Fitting a nanobody to a greasy, charged patch on a STAS domain

A surface that mixes methionines and aromatic rings with charged side chains sets a binder two chemical tasks: covering the greasy parts, and finding partners for the polar groups it takes out of water. This site, on a STAS domain-containing protein from an Acidobacteriota bacterium, also offered a strand with backbone available for hydrogen bonding.

The target sequence: MLLYNKYRKDGFDMAMMAAWLRVDGEHVVQDLQEAGGKLDTADGELVLDFSSVHRIDPSAVRAMETLAGAADEQSIKLVLRGVNVEIYKVLKLVKLARRFSFLT

The starting nanobody: QVQLVESGGGLVQAGGSLRLSCAASGSISSIDMWGWYRQAPGKQREVVATSASGRSPDYADSVKGRFTISRDNDKNTVDLQMNNLKPEDTADYYCRALVSISRRFAESYWGQGTQVTVSS

In silico complex, binder last:
């Protein structure tokens, strides 16, 4: 199964052409801050690859909230790729999941 | 840091053909995906064709069988062969490239566009 079928249907290949940044599980907060600095060069969408991130702590949650706010101000869609179940549950619990689109 | 330049646009009669080319220059590690897009006056920009590394090309339904995307990885170029052109193909055509900058991120670039006009 192709992981991008959902986005392919709606705007076929738009998400596949989006800029992306891989988040390093050892430097989550730093990489999220770097993503914030790249919002002004994104073309409406930025994909964050979380496939190497096993868990997020409160500082990462705060960094994600800050990033979502900045992206909203610039009308940038944030897409999280490869988020595991534990991280997704944390994002739901803190009511941040709605601020992102998800691609597995 | 990366520039895309389209060429090959112009005026052609319905039923005719044109070949568009796009060349990428600058600091390029690899180009993960090419796309051709178009925007007619008063309409939203739409994807026409895409070519991703390791995958078959993909086309909008309106151009299938008439347009062919091809790429040259050695020259960092992508072409769009447009056959059996129709007046509704009239638009500004833009190339787009997703360029890997490092193993950690890739950026998307647009060309400046080339005009295609298909007369009746």
């Amino acid at each position: 199964m192709l992981l991008y079928n959902k986005y392919r249907k709606d705007g076929f290949d738009m998400a596949m052409m989006a800029a992306w940044l891989r988040v390093d599980g050892e430097h989550v907060v730093q990489d999220l801050q770097e993503a914030g600095g790249k919002l002004d060069t994104a073309d409406g969408e930025l994909v964050l690859d979380f496939s190497s991130v096993h868990r997020i702590d409160p500082s990462a949650v705060r960094a994600m909230e800050t990033l979502a706010g900045a992206a909203d101000e610039q009308s940038i869609k944030l897409v999280l790729r490869g988020v595991n179940v534990e991280i997704y549950k944390v994002l739901k619990l803190v009511k941040l999941a709605r601020r992102f689109s998800f691609l597995t | 840091q990366v520039q895309l330049v389209e060429s090959g646009g112009g005026l052609v009669q319905a039923g005719g053909s044109l070949r568009l080319s796009c060349a990428a220059s600058g600091s390029i590690s690899s180009i993960d995906m090419w796309g051709w897009y178009r925007q007619a006056p008063g309409k939203q920009r739409e994807v026409v064709a895409t070519s991703a590394s390791g995958r078959s090309p993909d086309y909008a339904d309106s151009v299938k069988g008439r347009f062919t995307i091809s790429r040259d990885n050695d020259k960092n170029t992508v072409d769009l062969q447009m056959n059996n052109l129709k007046p509704e193909d009239t638009a500004d055509y833009y190339c787009r490239a997703l360029v890997s900058i490092s193993r950690r991120f890739a950026e998307s670039y647009w060309g400046q566009g080339t005009q295609v006009t298909v007369s009746s």

Residues are numbered sequentially along each chain, without an antibody numbering scheme. All structures and changes in binding were predicted, not measured.

At the start, the binder's CDR3 loop ran along the target's strand, with Ala106 bonded backbone to backbone with target Trp20, and Arg104 likewise with target Arg22. The binder's Met33, Arg96 and Leu98 gathered around target Met17. A script chose replacements in the binder, applying each set to the template, the best design so far.

The first design combined Ser100 to Arg, Ser102 to Lys and Arg104 to Trp. It was predicted to bind far less tightly than the template, and had no reliable pose. The serines had contributed little contact, but Arg104 had formed salt bridges with the target's Asp31 and Glu34, which a neutral tryptophan cannot do.

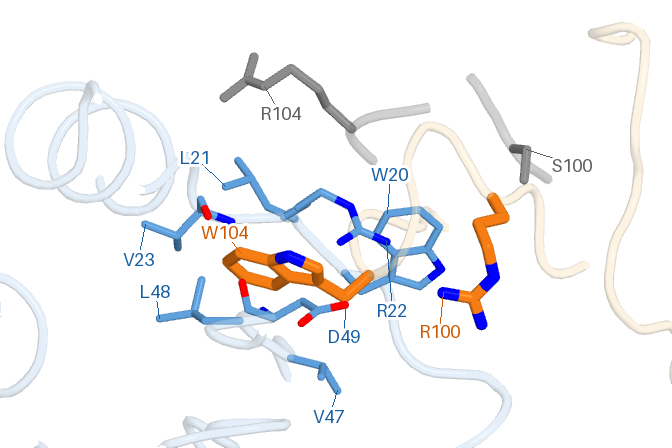
Arg104 to Trp and Ser100 to Arg, laid onto the template's pose near target Trp20, Leu21 and Arg22, with old side chains gray, new ones orange and target residues blue. Here and below, any dashes link polar atoms that lie close in one sampled model; the text counts only contacts that most of the models share.

With Ser100 to Gln and Ser108 to Asn, the complex was expected to be more stable. The longer Gln100 reached target Trp20, while Asn108 kept serine's hydrogen bond to the backbone of target Met17. The binder's Asp32 gained a hydrogen bond to Trp20 and its Glu107 a salt bridge with target Lys38, although its Tyr37 left target Met14. Fuller engagement of the tryptophan may have helped. This design became the template.

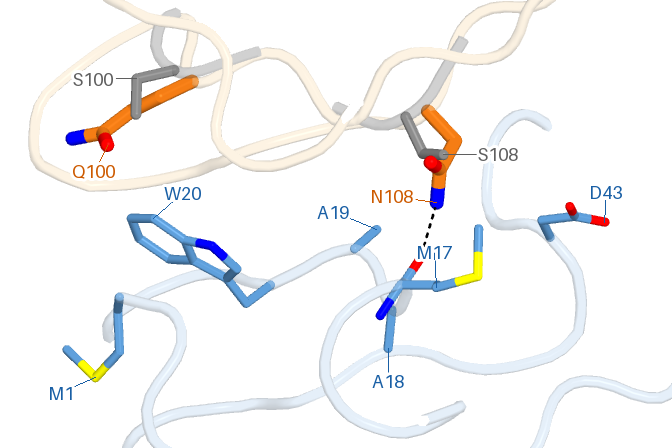
Ser108 to Asn and Ser100 to Gln, with target Met17 and Trp20.

The design carrying Thr50 to Val, Tyr59 to Met and Glu107 to Trp performed worse than the template in the prediction. Little changed at 50 and 59, beside target Phe12. Trp107 spread over the target's Ala19, Lys38, Thr41, Ala42 and Leu46, but the salt bridge to Lys38 went, as did the one from binder Arg104 to target Glu34. The extra packing apparently did not compensate.

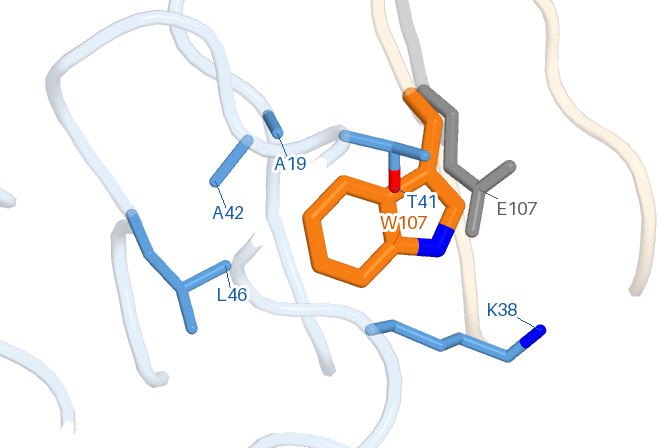
Glu107 to Trp, with target Ala19, Lys38, Thr41, Ala42 and Leu46.

Arg55 to Lys with Phe105 to Lys gave much weaker predicted binding and no dependable pose. The first replacement kept a positive charge near target Lys6. The second put one where a ring had rested against the target's Leu21 and Lys38, probably exchanging nonpolar contact for repulsion.

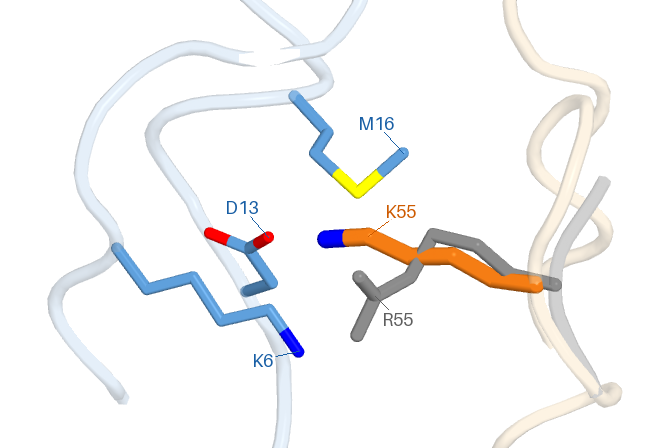
Arg55 to Lys, laid onto the template's pose near target Lys6, Asp13 and Met16.

Once the binder acquired Thr50 to Pro and Leu98 to Phe, the modelled complex was far less stable, its arrangement uncertain. Thr50 had touched target Phe12, and Leu98 the target's Met17 and Ala18. Proline may have disturbed the binder's own strand, or the rigid ring may have fitted poorly where leucine sat.

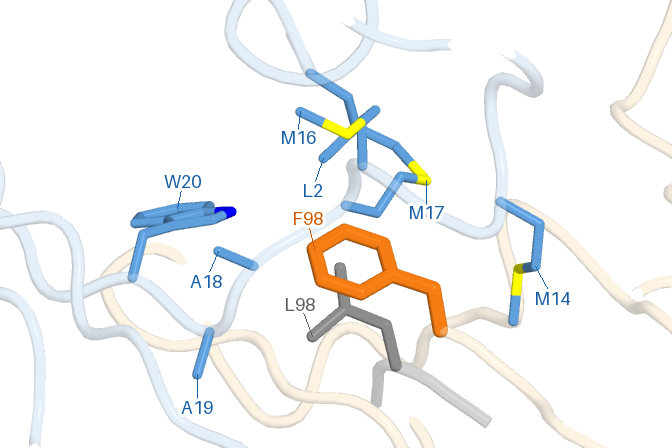
Leu98 to Phe, with target Met16, Met17 and Ala18.

Met33 to Tyr and Arg104 to Glu together were predicted to perform far worse, and no convincing pose emerged. Flexible Met33 had lain against the target's Met16 and Met17. Glu104 reversed the charge facing the target's Asp31 and Glu34, likely turning attraction into repulsion.

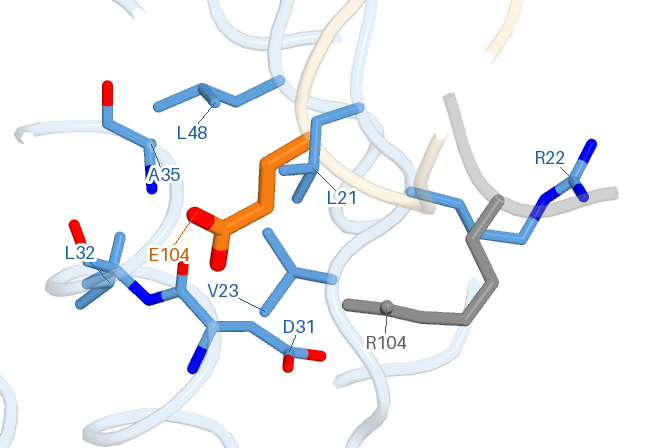
Arg104 to Glu, laid onto the template's pose near target Leu21, Arg22 and Asp31.

A design with Arg96 to Gln, Leu98 to Trp and Phe105 to Tyr was expected to bind less tightly. Gln96 lost arginine's salt bridge with target Asp43 and its hold on target Met17. Trp98 and Tyr105 touched more of the target than their predecessors, but the binder shifted, pulling its Met33 off the target's methionines and its Asp32 off target Trp20. The new contacts seem to have been a poor trade.

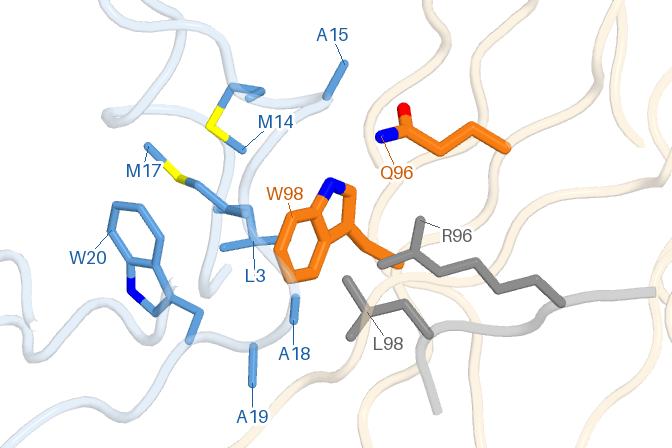
Leu98 to Trp and Arg96 to Gln, with target Met14, Ala15, Met17 and Ala18.

Asp32 to Leu, Arg55 to Glu and Glu107 to Leu made the computed complex much less stable. Glu55 replaced a like-charge encounter with target Lys6 by a salt bridge to target Arg8, an attractive exchange on paper. However, the leucines offered only packing where there had been a hydrogen bond to target Trp20 and a salt bridge to target Lys38. Those losses may have outweighed it.

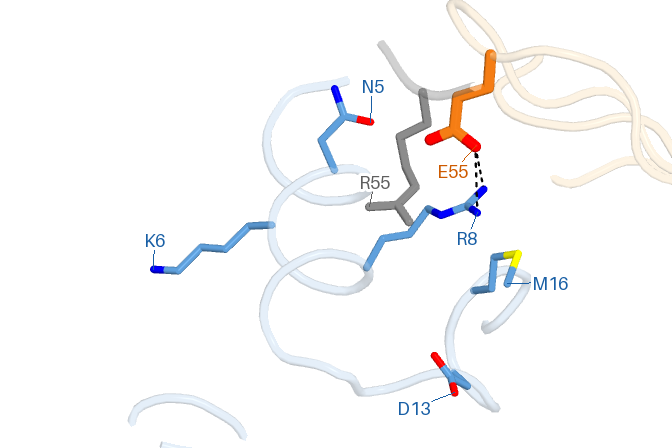
Arg55 to Glu, with target Lys6 and Arg8.

The combination of Ala52 to Ile, Leu98 to Phe and Asn108 to Tyr fared far worse in the prediction, without settling into a credible pose. All three enlarged side chains that had met the target's stretch from Met16 to Ala18, so crowding was a plausible cause.

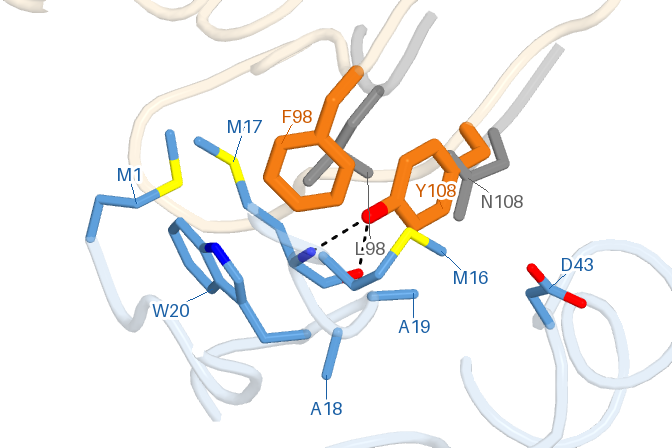
Leu98 to Phe and Asn108 to Tyr, with target Met16, Met17, Ala18 and Asp43.

Asp58 to Gln with Arg96 to His lowered the predicted affinity. Gln58 left target Phe12 and only brushed the residues after it. His96, shorter than arginine and mostly neutral, held neither target Asp43 nor target Met17. The binder's Asn108 also moved its hydrogen bond from Met17 to the backbone of target Ala42.

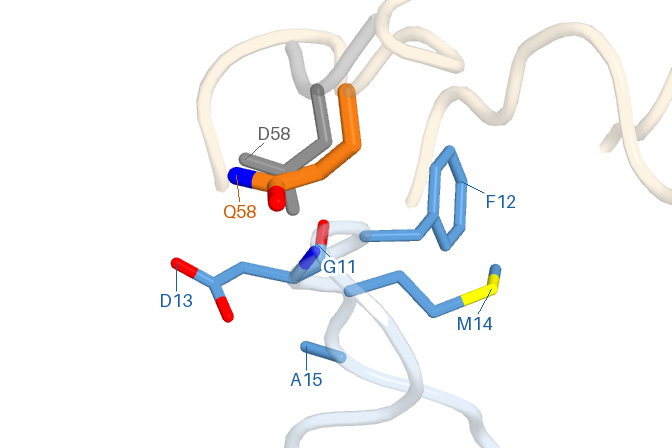
Asp58 to Gln, with target Phe12, Asp13, Met14 and Ala15.

Given Met33 to Trp, Asp58 to Ser and Phe105 to Lys, the complex was expected to be far less stable, and its pose was unresolved. Trp33 brought bulk to the target's Met16 and Met17, Ser58 shortened a side chain touching target Phe12, and Lys105 again put like charge by target Lys38. Their effects could not be separated.

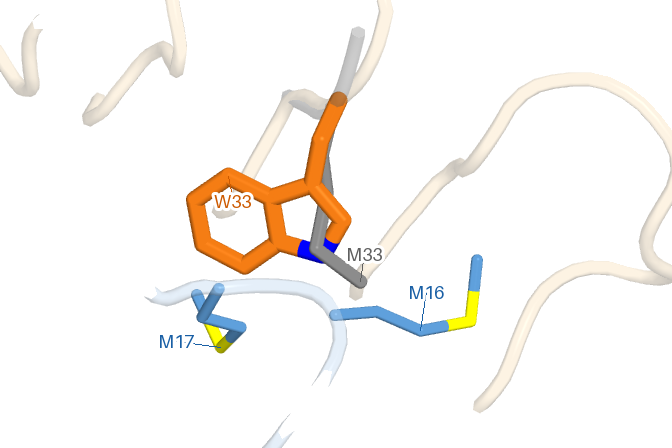
Met33 to Trp, laid onto the template's pose near target Met16 and Met17.

The design with Asp32 to Gly, Tyr59 to Lys and Arg104 to Pro performed far worse in the model, with no trustworthy pose. Tyr59 had only grazed the target, but glycine removed the side chain bonded to target Trp20. Proline lacks both arginine's charge and a backbone NH, so it probably suited the pairing with target Arg22 poorly.

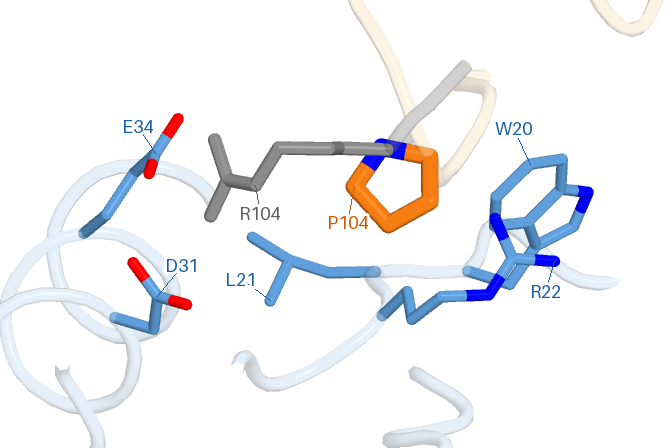
Arg104 to Pro, laid onto the template's pose near target Arg22, Asp31 and Glu34.

Asp58 to Leu, Gln100 to Leu and Phe105 to Tyr produced tighter predicted binding. Leu100 still lay on target Trp20 and Tyr105 on the target's Leu21 and Lys38, while Leu58 hardly touched anything. The binder's Arg104 added packing and a hydrogen bond at target Arg22, perhaps firming up the strand pairing. Although binder Glu107 lost its salt bridge, this design became the template.

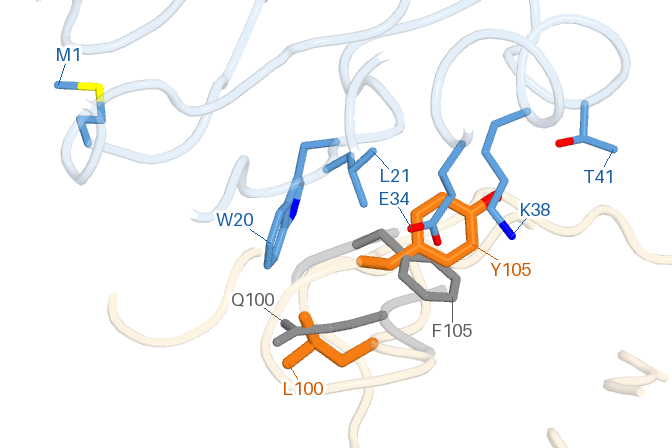
Phe105 to Tyr and Gln100 to Leu, with target Trp20, Leu21 and Lys38.

With Ser29 to Arg, Leu100 to Gln and Glu107 to Thr, the modelled complex was more stable, and all three were carried forward. Position 29 made no lasting contact before or after, Gln100 covered target Trp20 as leucine had, and Thr107, like the glutamate, skimmed the target's Ala19 and Thr41. The contacts did not explain the gain.

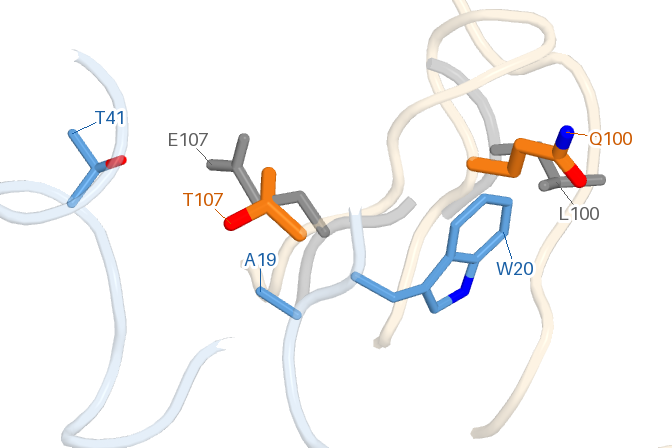
Leu100 to Gln and Glu107 to Thr, with target Ala19, Trp20 and Thr41.

Arg55 to Gly, Leu58 to Asp and Ile101 to Leu gave predicted performance on par with the template, which was kept. Gly55 gave up packing on target Asn5, position 58 remained at the fringe, and position 101 stayed clear of the target. These positions appeared to carry little of the interface.

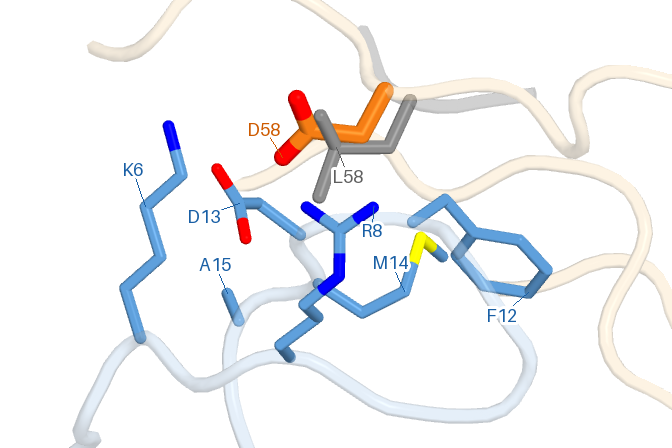
Leu58 to Asp, with target Phe12 and Asp13.

The design bearing Asp32 to Asn, Met33 to Glu and Arg96 to Pro was expected to bind less tightly. Asn32 lost the hydrogen bond to target Trp20. Glu33 and Pro96 both still touched target Met17, but they gave up, respectively, packing on target Met16 and the salt bridge to target Asp43. Any of these losses could have contributed.

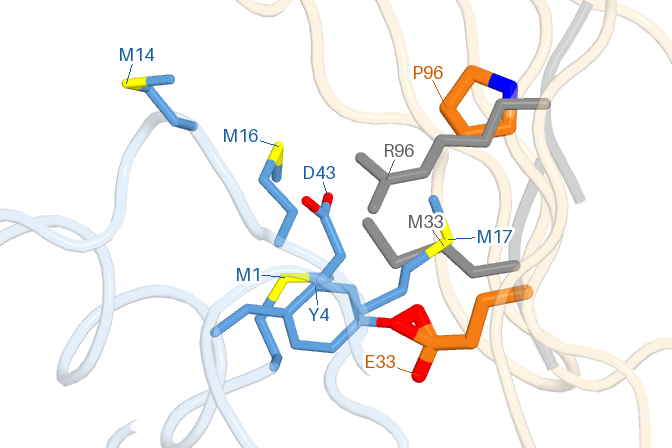
Met33 to Glu and Arg96 to Pro, with target Met16, Met17 and Asp43.

After Gln100 to Pro and Ala106 to Ser, the computed complex was far less stable. Ser106 kept alanine's backbone bond and packing with target Trp20, but Pro100 and the binder's Asp32 both lost that residue. The pose shifted, bringing new hydrogen bonds to the backbone of the target's Lys38 and Thr41. Proline may have reshaped the loop and uncovered the tryptophan.

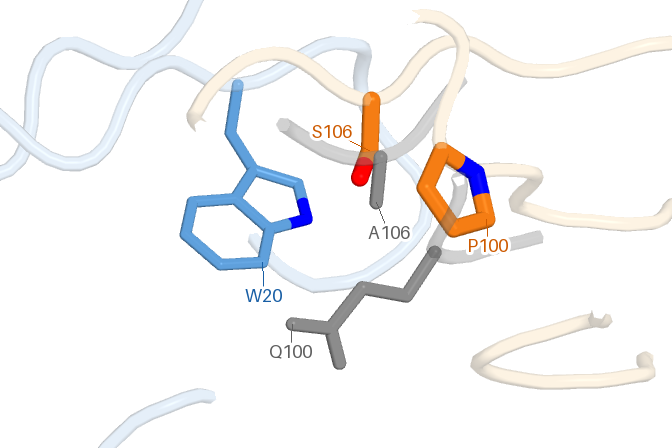
Ala106 to Ser and Gln100 to Pro, with target Trp20.

Thr50 to Asp, Tyr105 to Ile and Asn108 to Asp performed far worse in the prediction, leaving the pose in doubt. Thr50 had no steady contact in this template. Ile105 removed the ring from the target's Leu21 and Lys38, while Asp108 could not donate asparagine's hydrogen bond to the backbone of target Met17 and brought negative charge near target Asp43.

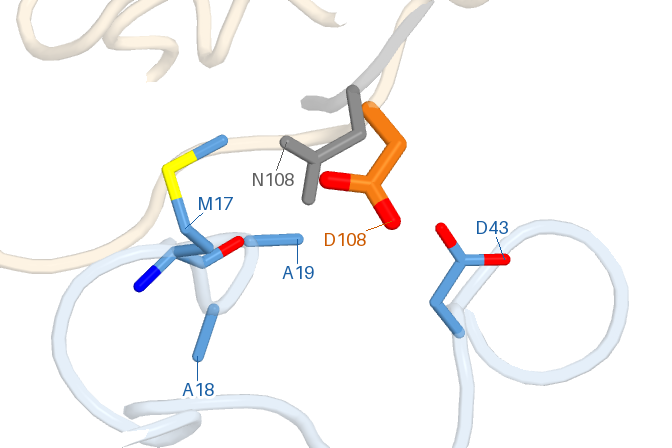
Asn108 to Asp, laid onto the template's pose near target Met17 and Asp43.

Arg55 to Gly, Leu58 to Ile and Arg104 to Asn gave far weaker predicted binding. Gly55 again left target Asn5, and Ile58 touched target Met14. Asn104 kept the backbone pairing with target Arg22 and hydrogen bonded to target Asp31, but both salt bridges vanished, the pose shifted, and binder Arg96 slipped off target Met17. Since Gly55 had been tolerated in another combination, the missing charge at 104 was the likeliest cause.

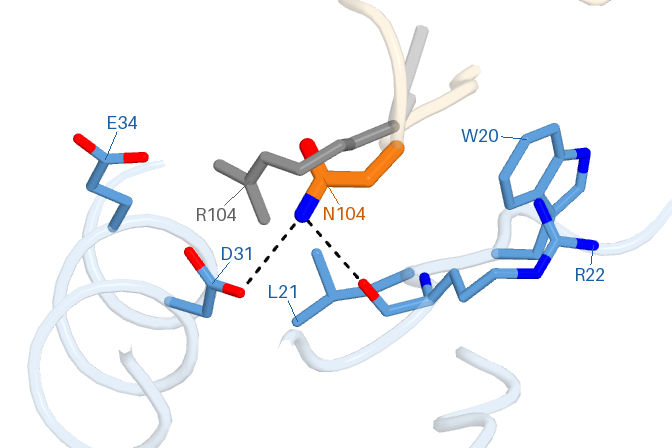
Arg104 to Asn, with target Arg22, Asp31 and Glu34.

The best design overall differed from the start by Ser29 to Arg, Asp58 to Leu, Ser100 to Gln, Phe105 to Tyr, Glu107 to Thr and Ser108 to Asn. It was predicted to bind far better than the starting nanobody, with a confidently modelled interface.

Its sequence: QVQLVESGGGLVQAGGSLRLSCAASGSIRSIDMWGWYRQAPGKQREVVATSASGRSPLYADSVKGRFTISRDNDKNTVDLQMNNLKPEDTADYYCRALVQISRRYATNYWGQGTQVTVSS

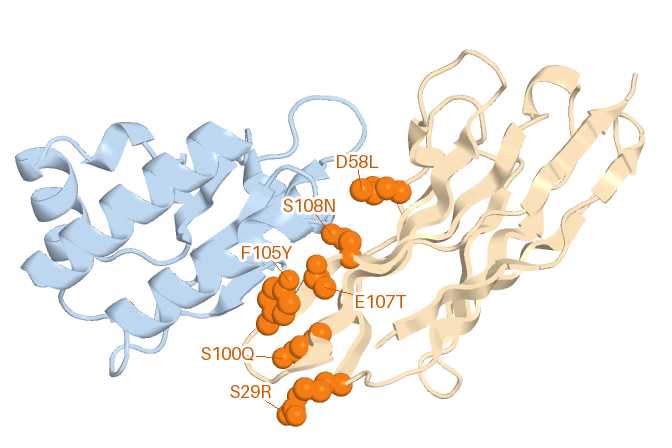
The whole final complex, with the target pale blue, the binder pale orange and side chains that differ from the start as orange spheres.

Because replacements always came in groups, the preferences at individual positions are inferences. The predictions favored a CDR3 paired with the target's strand through binder positions 104 and 106, with arginines at 104 and 96 facing the target's Asp31, Glu34 and Asp43. Every design that replaced either arginine lost ground. They also favored Phe or Tyr at binder position 105 against the target's Leu21 and Lys38, and Asp32 with Gln or Leu at 100 around target Trp20.

Near target Met17, the predictions favored flexible, nonpolar Met33 and Leu98 on the binder, plus a small hydrogen bond donor at 108. They went against aromatic bulk at those three positions, lysine at 105, and proline at the CDR3 positions where it was tried. Extra contact at the margins was not enough when the central salt bridges or the hold on the target's tryptophan were lost.